Interface edits in a minibinder against prefoldin subunit 5

The site on Chlorellaceae prefoldin subunit 5 posed a mixed chemical problem. Its helices placed glutamates, which are costly to strip of water, beside hydrophobic side chains that favor burial, while an N-terminal loop exposed backbone groups able to form hydrogen bonds.

Target sequence: MAEPVALSALSPQELAEVRQSLQQELQTMSQNAVTLQSTAAKFGVAGQAVEYLQDQKQGQPVLLPLTESLYVSGALESVESVLLEVGTGYYVERDVAGGVDYCRRKVLLVKEKMEQLSQLARERQAMLGQVEAALDQKLGEQQAQQQRAAAQQAATGPAAAQS

Starting 85-residue binder: MTAEEVRAAMRRFRRSKSPDDFFEAAVALLRYARENSPDDPEIREEASRGLKALRDAKGGASPDELQALRIGVQSVILKFLKRNS

Co-folded model of the target and the binder:
């Protein structure tokens, strides 16, 4: 029965390419983690804003930001319901308690996805370490082989002239 | 499948520019890993799930779906290669 291919069957160039592929995957996973963290923060902030509405009165004056430095006055039309963006540009109306619950559930869901991503990233880092170890072993074997070949040539050069 | 055919499939898998080349190489690698892991139910299950995902995605995978497939297939193949070391 033929022996299955092992990691040691890959050439140093092939191992270096796998190493680069894993490094690129880890970079993508890091960028995805930043995006998930930002999403969790946005729903966290949105949930706090909806909780604030539970303590407000209909018609209460508020300041609405136009820019970081400029605000305009406005009034709350309703304090009993909110519109939630559910992705793809669609909104759904919910009562304030439902809005808080929705934001809390989204934060928990995003945090669950972040933990899953973290587990995958750890597995990829372990694989990268294994590939790096295999590459280092192969490069060390090549160096040792080159040193033995050089020593053999040095030992046979003068002796071959006498034979 | 020979060691050089496996290595060639690995190169095609990493370097593929077209979805068809990617799917062909990925299917070949996962089948090889499954066939050569008779006593490893984890590898066999993961390879089977990867083959199903590749079949379901053929002909219509988005770039995000292709990236997820690439990550999953590479995970199975590297795990297989390490366990044979």
């Amino acid at each position: 029965m033929a022996e299955p291919v092992a990691l040691s069957a890959l050439s140093p160039q092939e191992l270096a390419e796998v190493r680069q592929s894993l490094q690129q995957e880890l970079q993508t996973m890091s960028q995805n983690a930043v995006t998930l963290q930002s999403t969790a923060a946005k729903f966290g902030v949105a949930g706090q804003a909806v909780e604030y509405l539970q303590d407000q009165k209909q018609g209460q004056p508020v300041l609405l930001p136009l820019t970081e430095s400029l605000y305009v006055s406005g009034a709350l039309e309703s304090v009993e319901s909110v519109l939630l963006e559910v992705g793809t540009g669609y909104y759904v109306e919910r009562d304030v308690a439902g809005g808080v619950d929705y934001c809390r559930r989204k934060v928990l869901l995003v945090k669950e996805k972040m933990e899953q991503l973290s587990q995958l990233a750890r597995e990829r880092q372990a694989m990268l370490g294994q590939v790096e170890a295999a590459l280092d072993q192969k490069l060390g074997e090549q160096q040792a082989q080159q040193q033995r070949a050089a020593a053999q040539q040095a030992a046979t050069g003068p002796a071959a002239a006498q034979s | 499948m020979t060691a050089e055919e496996v290595r060639a499939a690995m190169r095609r898998f990493r370097r593929s520019k077209s979805p068809d080349d990617f799917f062909e190489a990925a299917v070949a690698l996962l089948r090889y890993a499954r066939e050569n892991s008779p006593d490893d139910p984890e590898i066999r299950e993961e390879a089977s799930r990867g083959l199903k995902a590749l079949r379901d995605a053929k002909g219509g995978a988005s770039p995000d779906e292709l990236q997820a497939l690439r990550i999953g297939v590479q995970s199975v193949i590297l795990k297989f290669l390490k366990r044979n070391s």

Binder helix 1 faced target Glu14 and Glu17, helix 2 met the N-terminal loop, and helix 4 ran along the target helices to that loop. All structures and binding outcomes were computed predictions, not measurements. Each variant was compared with its parent, the best design up to that point.

Variant 1. Q74H/N84Q replaced binder Gln74 in helix 4, which hydrogen-bonded to target Ser21, and loop residue Asn84, which touched target Pro4 and Ala6 and bonded to the Val5 backbone. Given these edits, the binder was predicted to bind worse, and the parent was kept. Neither new side chain could be placed reliably, leaving the cause open.

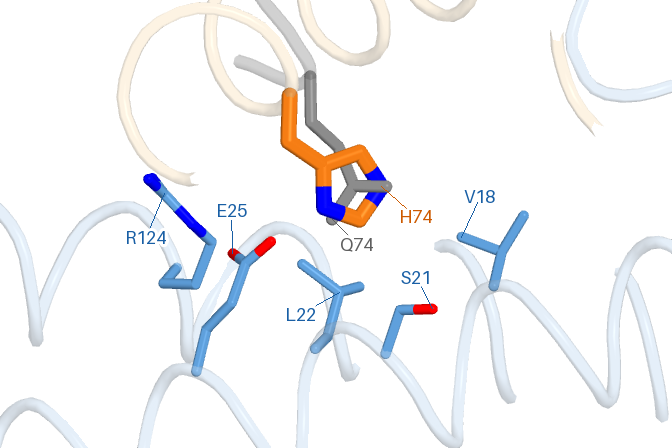
Q74H near target Ser21, Leu22 and Glu25, with the old side chain gray, the new one orange and target residues blue. Here and below, any dashes link polar atoms that lie close in one sampled model; a bond that most other predictions lack is treated as absent in the text.

Variant 2. R14L/Y32F/L81A altered three helices. Binder Arg14 had paired with target Glu17, Tyr32 had hydrogen-bonded to the target Val5 backbone, and Leu81 had covered target Val5 through Leu7. In the model, binding appeared far worse, and the edits were dropped. The pose was uncertain, but losing a charge, a hydroxyl and hydrophobic bulk could each have contributed.

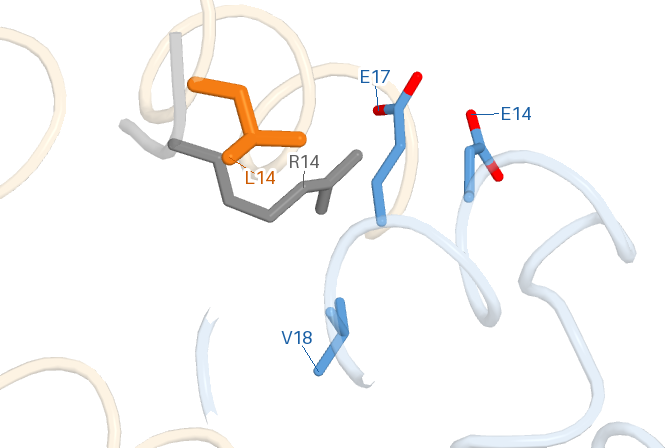
R14L overlaid on the parent pose, with target Glu14, Glu17 and Val18.

Variant 3. A3F/R15K changed helix 1, where Ala3 grazed target Val5 and Arg15 formed a salt bridge with target Glu17. The edits were predicted to leave a much poorer binder and were discarded. No dependable contacts emerged; phenylalanine's bulk or lysine's shorter reach may have been responsible.

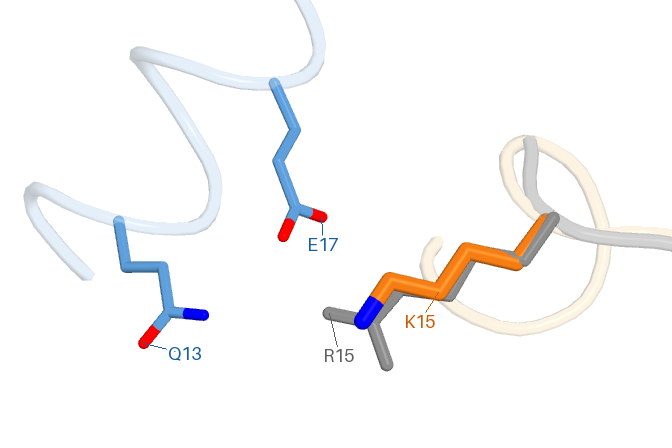
R15K overlaid on the parent pose, with target Gln13 and Glu17.

Variant 4. R14K/I71M/K82L replaced binder residues that touched target Glu17 and Val18, Glu25, and Gln130, respectively. Affinity was expected to stay about the same, so the parent remained. Binder Lys14 only brushed target Glu17, Met71 still met target Glu25, and Leu82 reached target Leu7, Met127 and Gln130. Binder Ser75 and Lys79 gained polar links to target Arg124 and Glu123, while binder Asn84 lost its hydrogen bond. Gains and losses plausibly cancelled.

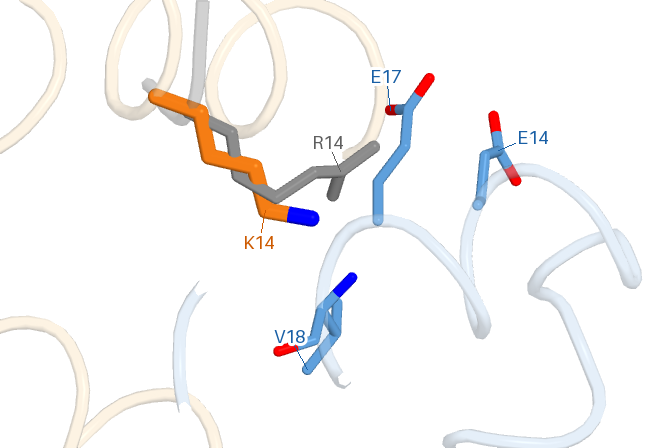
R14K beside target Glu14, Glu17 and Val18.

Variant 5. Q74H/N84R again replaced the binder side chains that hydrogen-bonded to target Ser21 and the Val5 backbone. The modelled variant engaged the target far less strongly than the parent and was set aside. Its contacts were unresolved, but it differed from variant 1 only at position 84, suggesting that arginine suited this uncharged stretch of the target loop less than glutamine did.

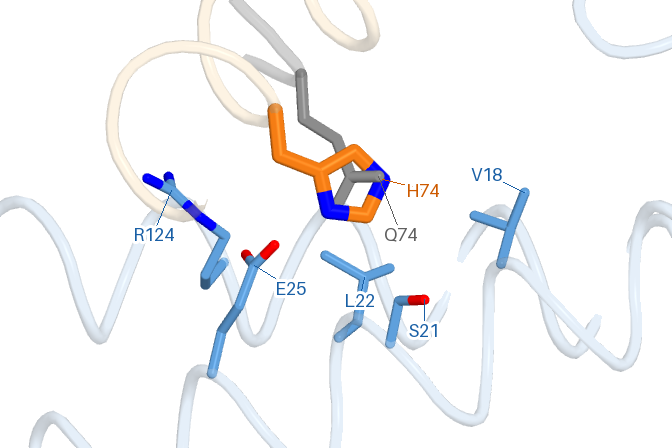
Q74H among target Ser21, Leu22, Glu25 and Arg124.

Variant 6. R7K/Q74H/K82M changed Arg7 in helix 1, salt-bridged to target Glu14, and Gln74 and Lys82 in helix 4, which met target Ser21 and Gln130. The variant showed improved predicted binding and became the parent. Lys7 kept the salt bridge and added a hydrogen bond to the target Ala9 backbone. His74 lay against target Leu22 and Glu25, hydrogen-bonding to the latter, and Met82 touched target Met127 and Gln130. Added packing and hydrogen bonding probably helped, although no edit was isolated.

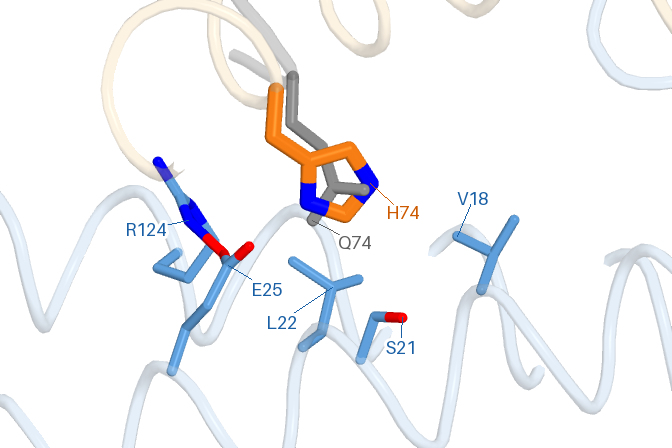
Q74H with target Val18, Ser21, Leu22 and Glu25.

Variant 7. R11W/H74N replaced Arg11 in helix 1, paired with target Glu14, and the His74 ring that rested on target Leu22 and Glu25. With these edits the binder was expected to bind worse, and neither was kept. Trp11 only skimmed target Glu17, while Asn74 retained the hydrogen bond to target Glu25 without the packing. The lost ion pair, the lost ring contacts or both likely mattered.

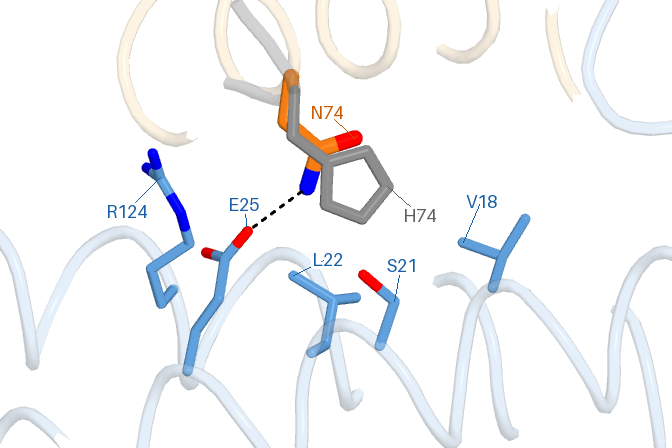
H74N near target Ser21, Leu22 and Glu25.

Variant 8. F80Q/L81R/M82L altered the end of helix 4. Phe80 had grazed target Pro4 and Val5, Leu81 had covered target Val5 through Leu7, and Met82 had met target Met127 and Gln130. Modelled binding appeared far worse, and the parent stood. No reliable pose emerged, but placing a charge against the target's nonpolar N-terminal residues was a plausible cost.

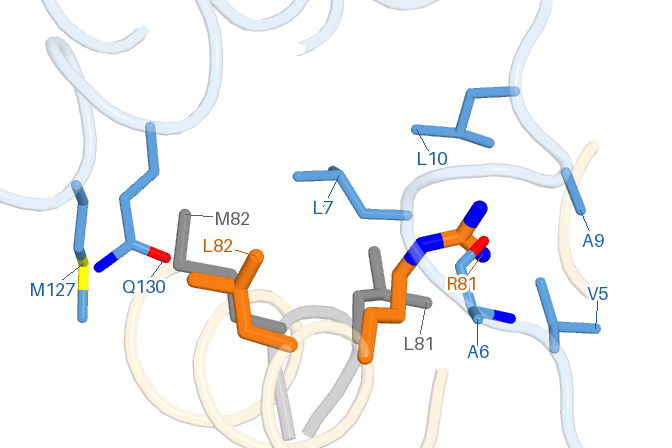
L81R/M82L overlaid on the parent pose, with target Val5, Leu7, Met127 and Gln130.

Variant 9. K7I/K79M removed two binder lysines, one bonded to target Ala9 and Glu14, the other resting on target Met127 from helix 4. The result was predicted to be a far poorer binder and was not retained. Its geometry was uncertain, though isoleucine could make neither of the polar bonds of Lys7, which may explain part of the loss.

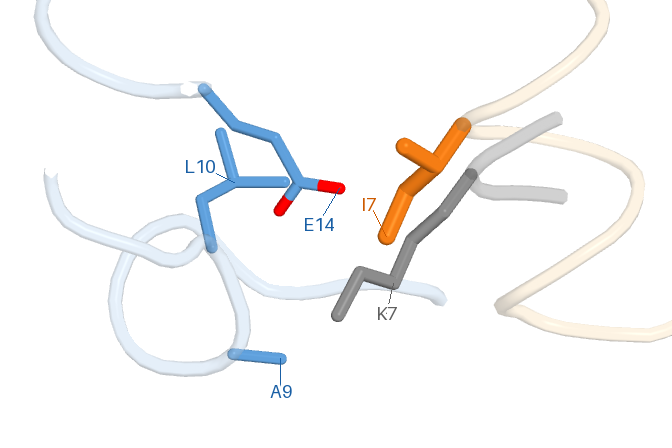
K7I beside target Ala9, Leu10 and Glu14.

Variant 10. R14Q/M82K neutralized a binder partner of target Glu17 and restored lysine where Met82 had touched target Met127 and Gln130. The edits were expected to lower affinity sharply and were dropped. New contacts could not be assigned; losing the salt bridge and returning a charge beside target Met127 may both have hurt.

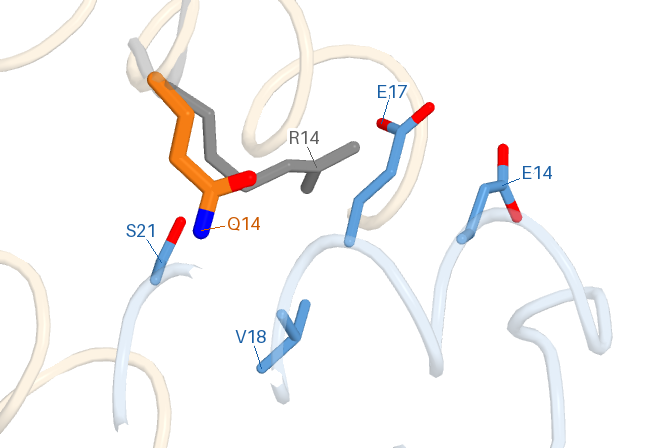
R14Q overlaid on the parent pose, with target Glu14, Glu17 and Val18.

Variant 11. K79R/L81Y/N84L changed binder residues lying against target Met127, Val5 through Leu7, and Ala6, respectively. In the prediction, the variant engaged the target much more weakly than the parent, which was kept. Without a trustworthy pose, crowding by the tyrosine ring was only one possible cause.

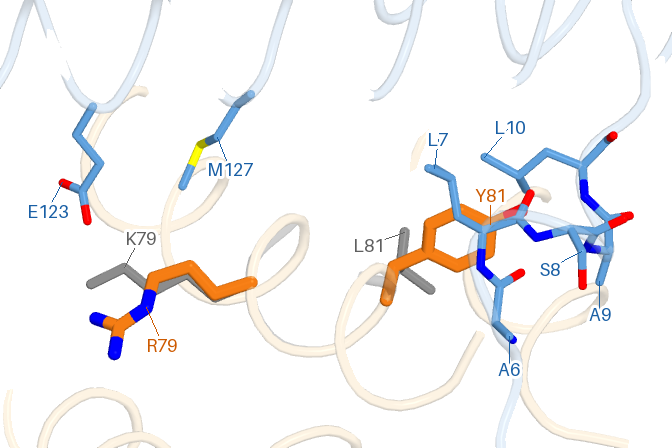
K79R/L81Y overlaid on the parent pose, with target Ala6, Leu7, Glu123 and Met127.

Variant 12. S75V/L81F replaced two helix 4 residues: Ser75, lightly touching target Glu123, Arg124 and Met127, and Leu81, which shared a backbone hydrogen bond with target Leu7. The variant showed greatly reduced predicted binding and was discarded. Its placement was unresolved, but either larger side chain might have held the helix away from the target.

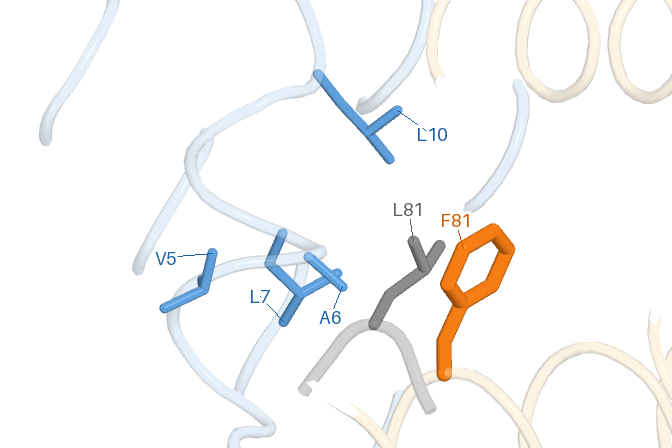
L81F near target Val5, Ala6, Leu7 and Leu10.

Variant 13. K79E/M82R reversed one charge and introduced another at two binder positions resting on target Met127. So edited, the binder was predicted to bind far worse, and the parent remained. No contacts could be trusted, though repulsion between binder Glu79 and target Glu123, or a poor fit of arginine among nonpolar groups, was conceivable.

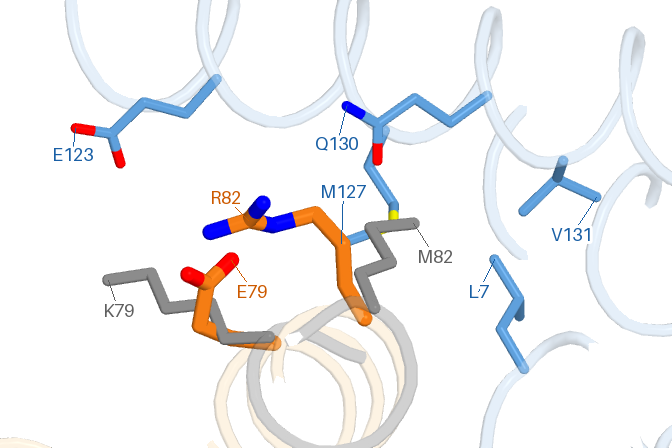
K79E/M82R with target Leu7, Glu123, Met127 and Gln130.

Variant 14. S75G/N84Q removed the binder side chain that skimmed target Glu123, Arg124 and Met127 and lengthened the loop amide that touched target Ala6. In the model, binding appeared far better, and this became the parent. Gly75 lightly touched target Arg124 and Met127, while Gln84 spanned target Pro4, Val5 and Ala6. Glycine may have let helix 4 settle closer as glutamine covered more of the loop. However, N84Q had also featured in variant 1, so any benefit may have depended on context.

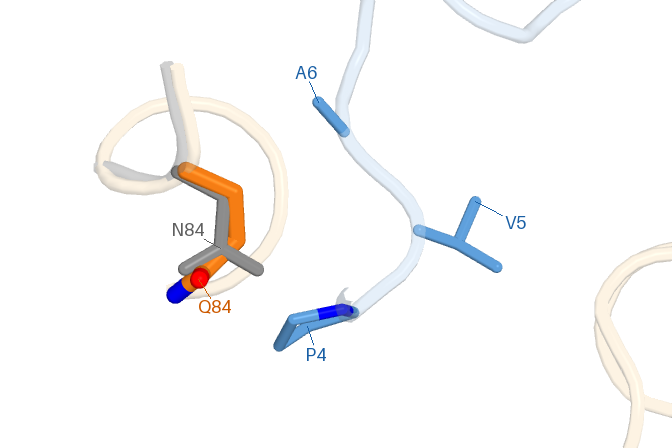
N84Q beside target Pro4, Val5 and Ala6.

Variant 15. K7Y/N36F replaced binder Lys7, which contacted target Ala9, Leu10 and Glu14, and Asn36 in helix 2, which lay against target Pro4. The edits were predicted to leave a poorer binder and were not carried forward. Tyr7 met target Val5 and Leu10 without the lysine's polar bonds, and Phe36 made no lasting contact. The new packing apparently failed to repay these losses.

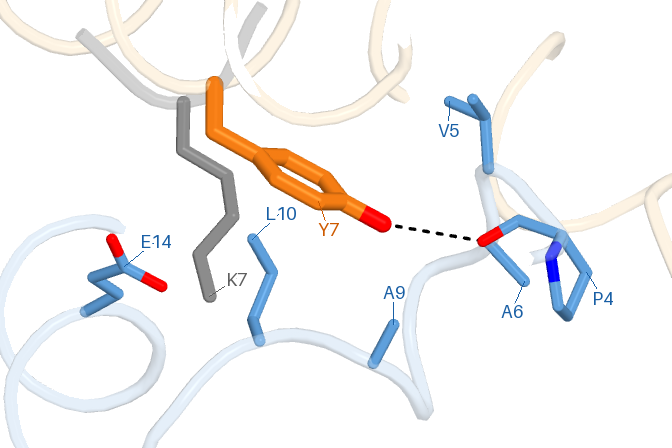
K7Y near target Val5, Ala9, Leu10 and Glu14.

Variant 16. I71N/G75W/M82Y changed helix 4, where Ile71 met target Glu25 and Arg124, Gly75 grazed target Arg124 and Met127, and Met82 touched target Leu7, Met127 and Gln130. Affinity was expected to fall steeply, and the parent was kept. The pose was undefined, but tryptophan in glycine's place could have obstructed close approach.

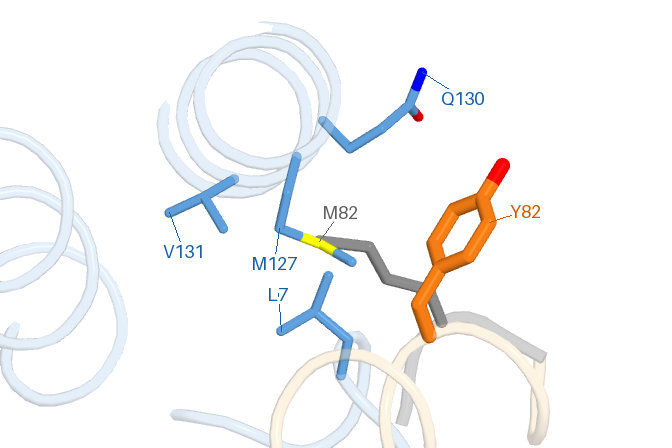
M82Y among target Leu7, Met127, Gln130 and Val131.

The best design overall was variant 14, carrying R7K/Q74H/S75G/K82M/N84Q. It was predicted to bind far better than the starting binder, with a confidently modelled interface.

Final sequence: MTAEEVKAAMRRFRRSKSPDDFFEAAVALLRYARENSPDDPEIREEASRGLKALRDAKGGASPDELQALRIGVHGVILKFLMRQS

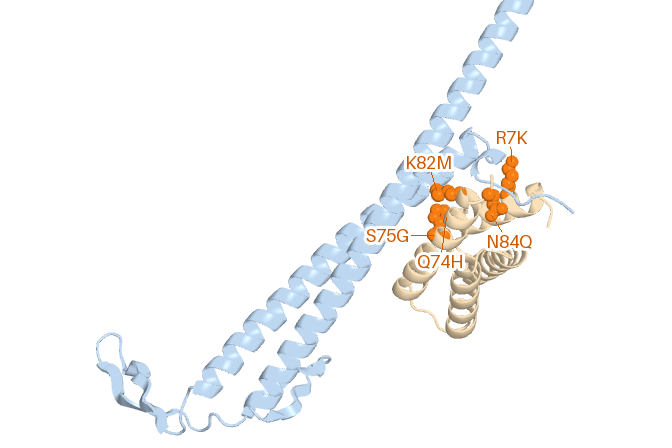
The final complex, with the target pale blue, the binder pale orange and side chains differing from the start as orange spheres.

The predictions favored basic side chains at binder positions 7, 11, 14 and 15, facing target Glu14 and Glu17. Along helix 4 they favored His74, which both packed and hydrogen-bonded, minimal bulk at position 75, and nonpolar Leu78, Leu81 and Met82 against target Leu7, Val18, Leu22 and Met127, with binder Lys79 alongside. The binder's Tyr32 hydroxyl, Asn36 and Gln84 held the target's N-terminal loop. The predictions disfavored variants that neutralized the basic cluster, enlarged position 75, put a charged or aromatic residue in place of Met82, or exchanged Leu81 for a smaller, charged or aromatic one. Because edits always came in combination, these single-position preferences remained inferences.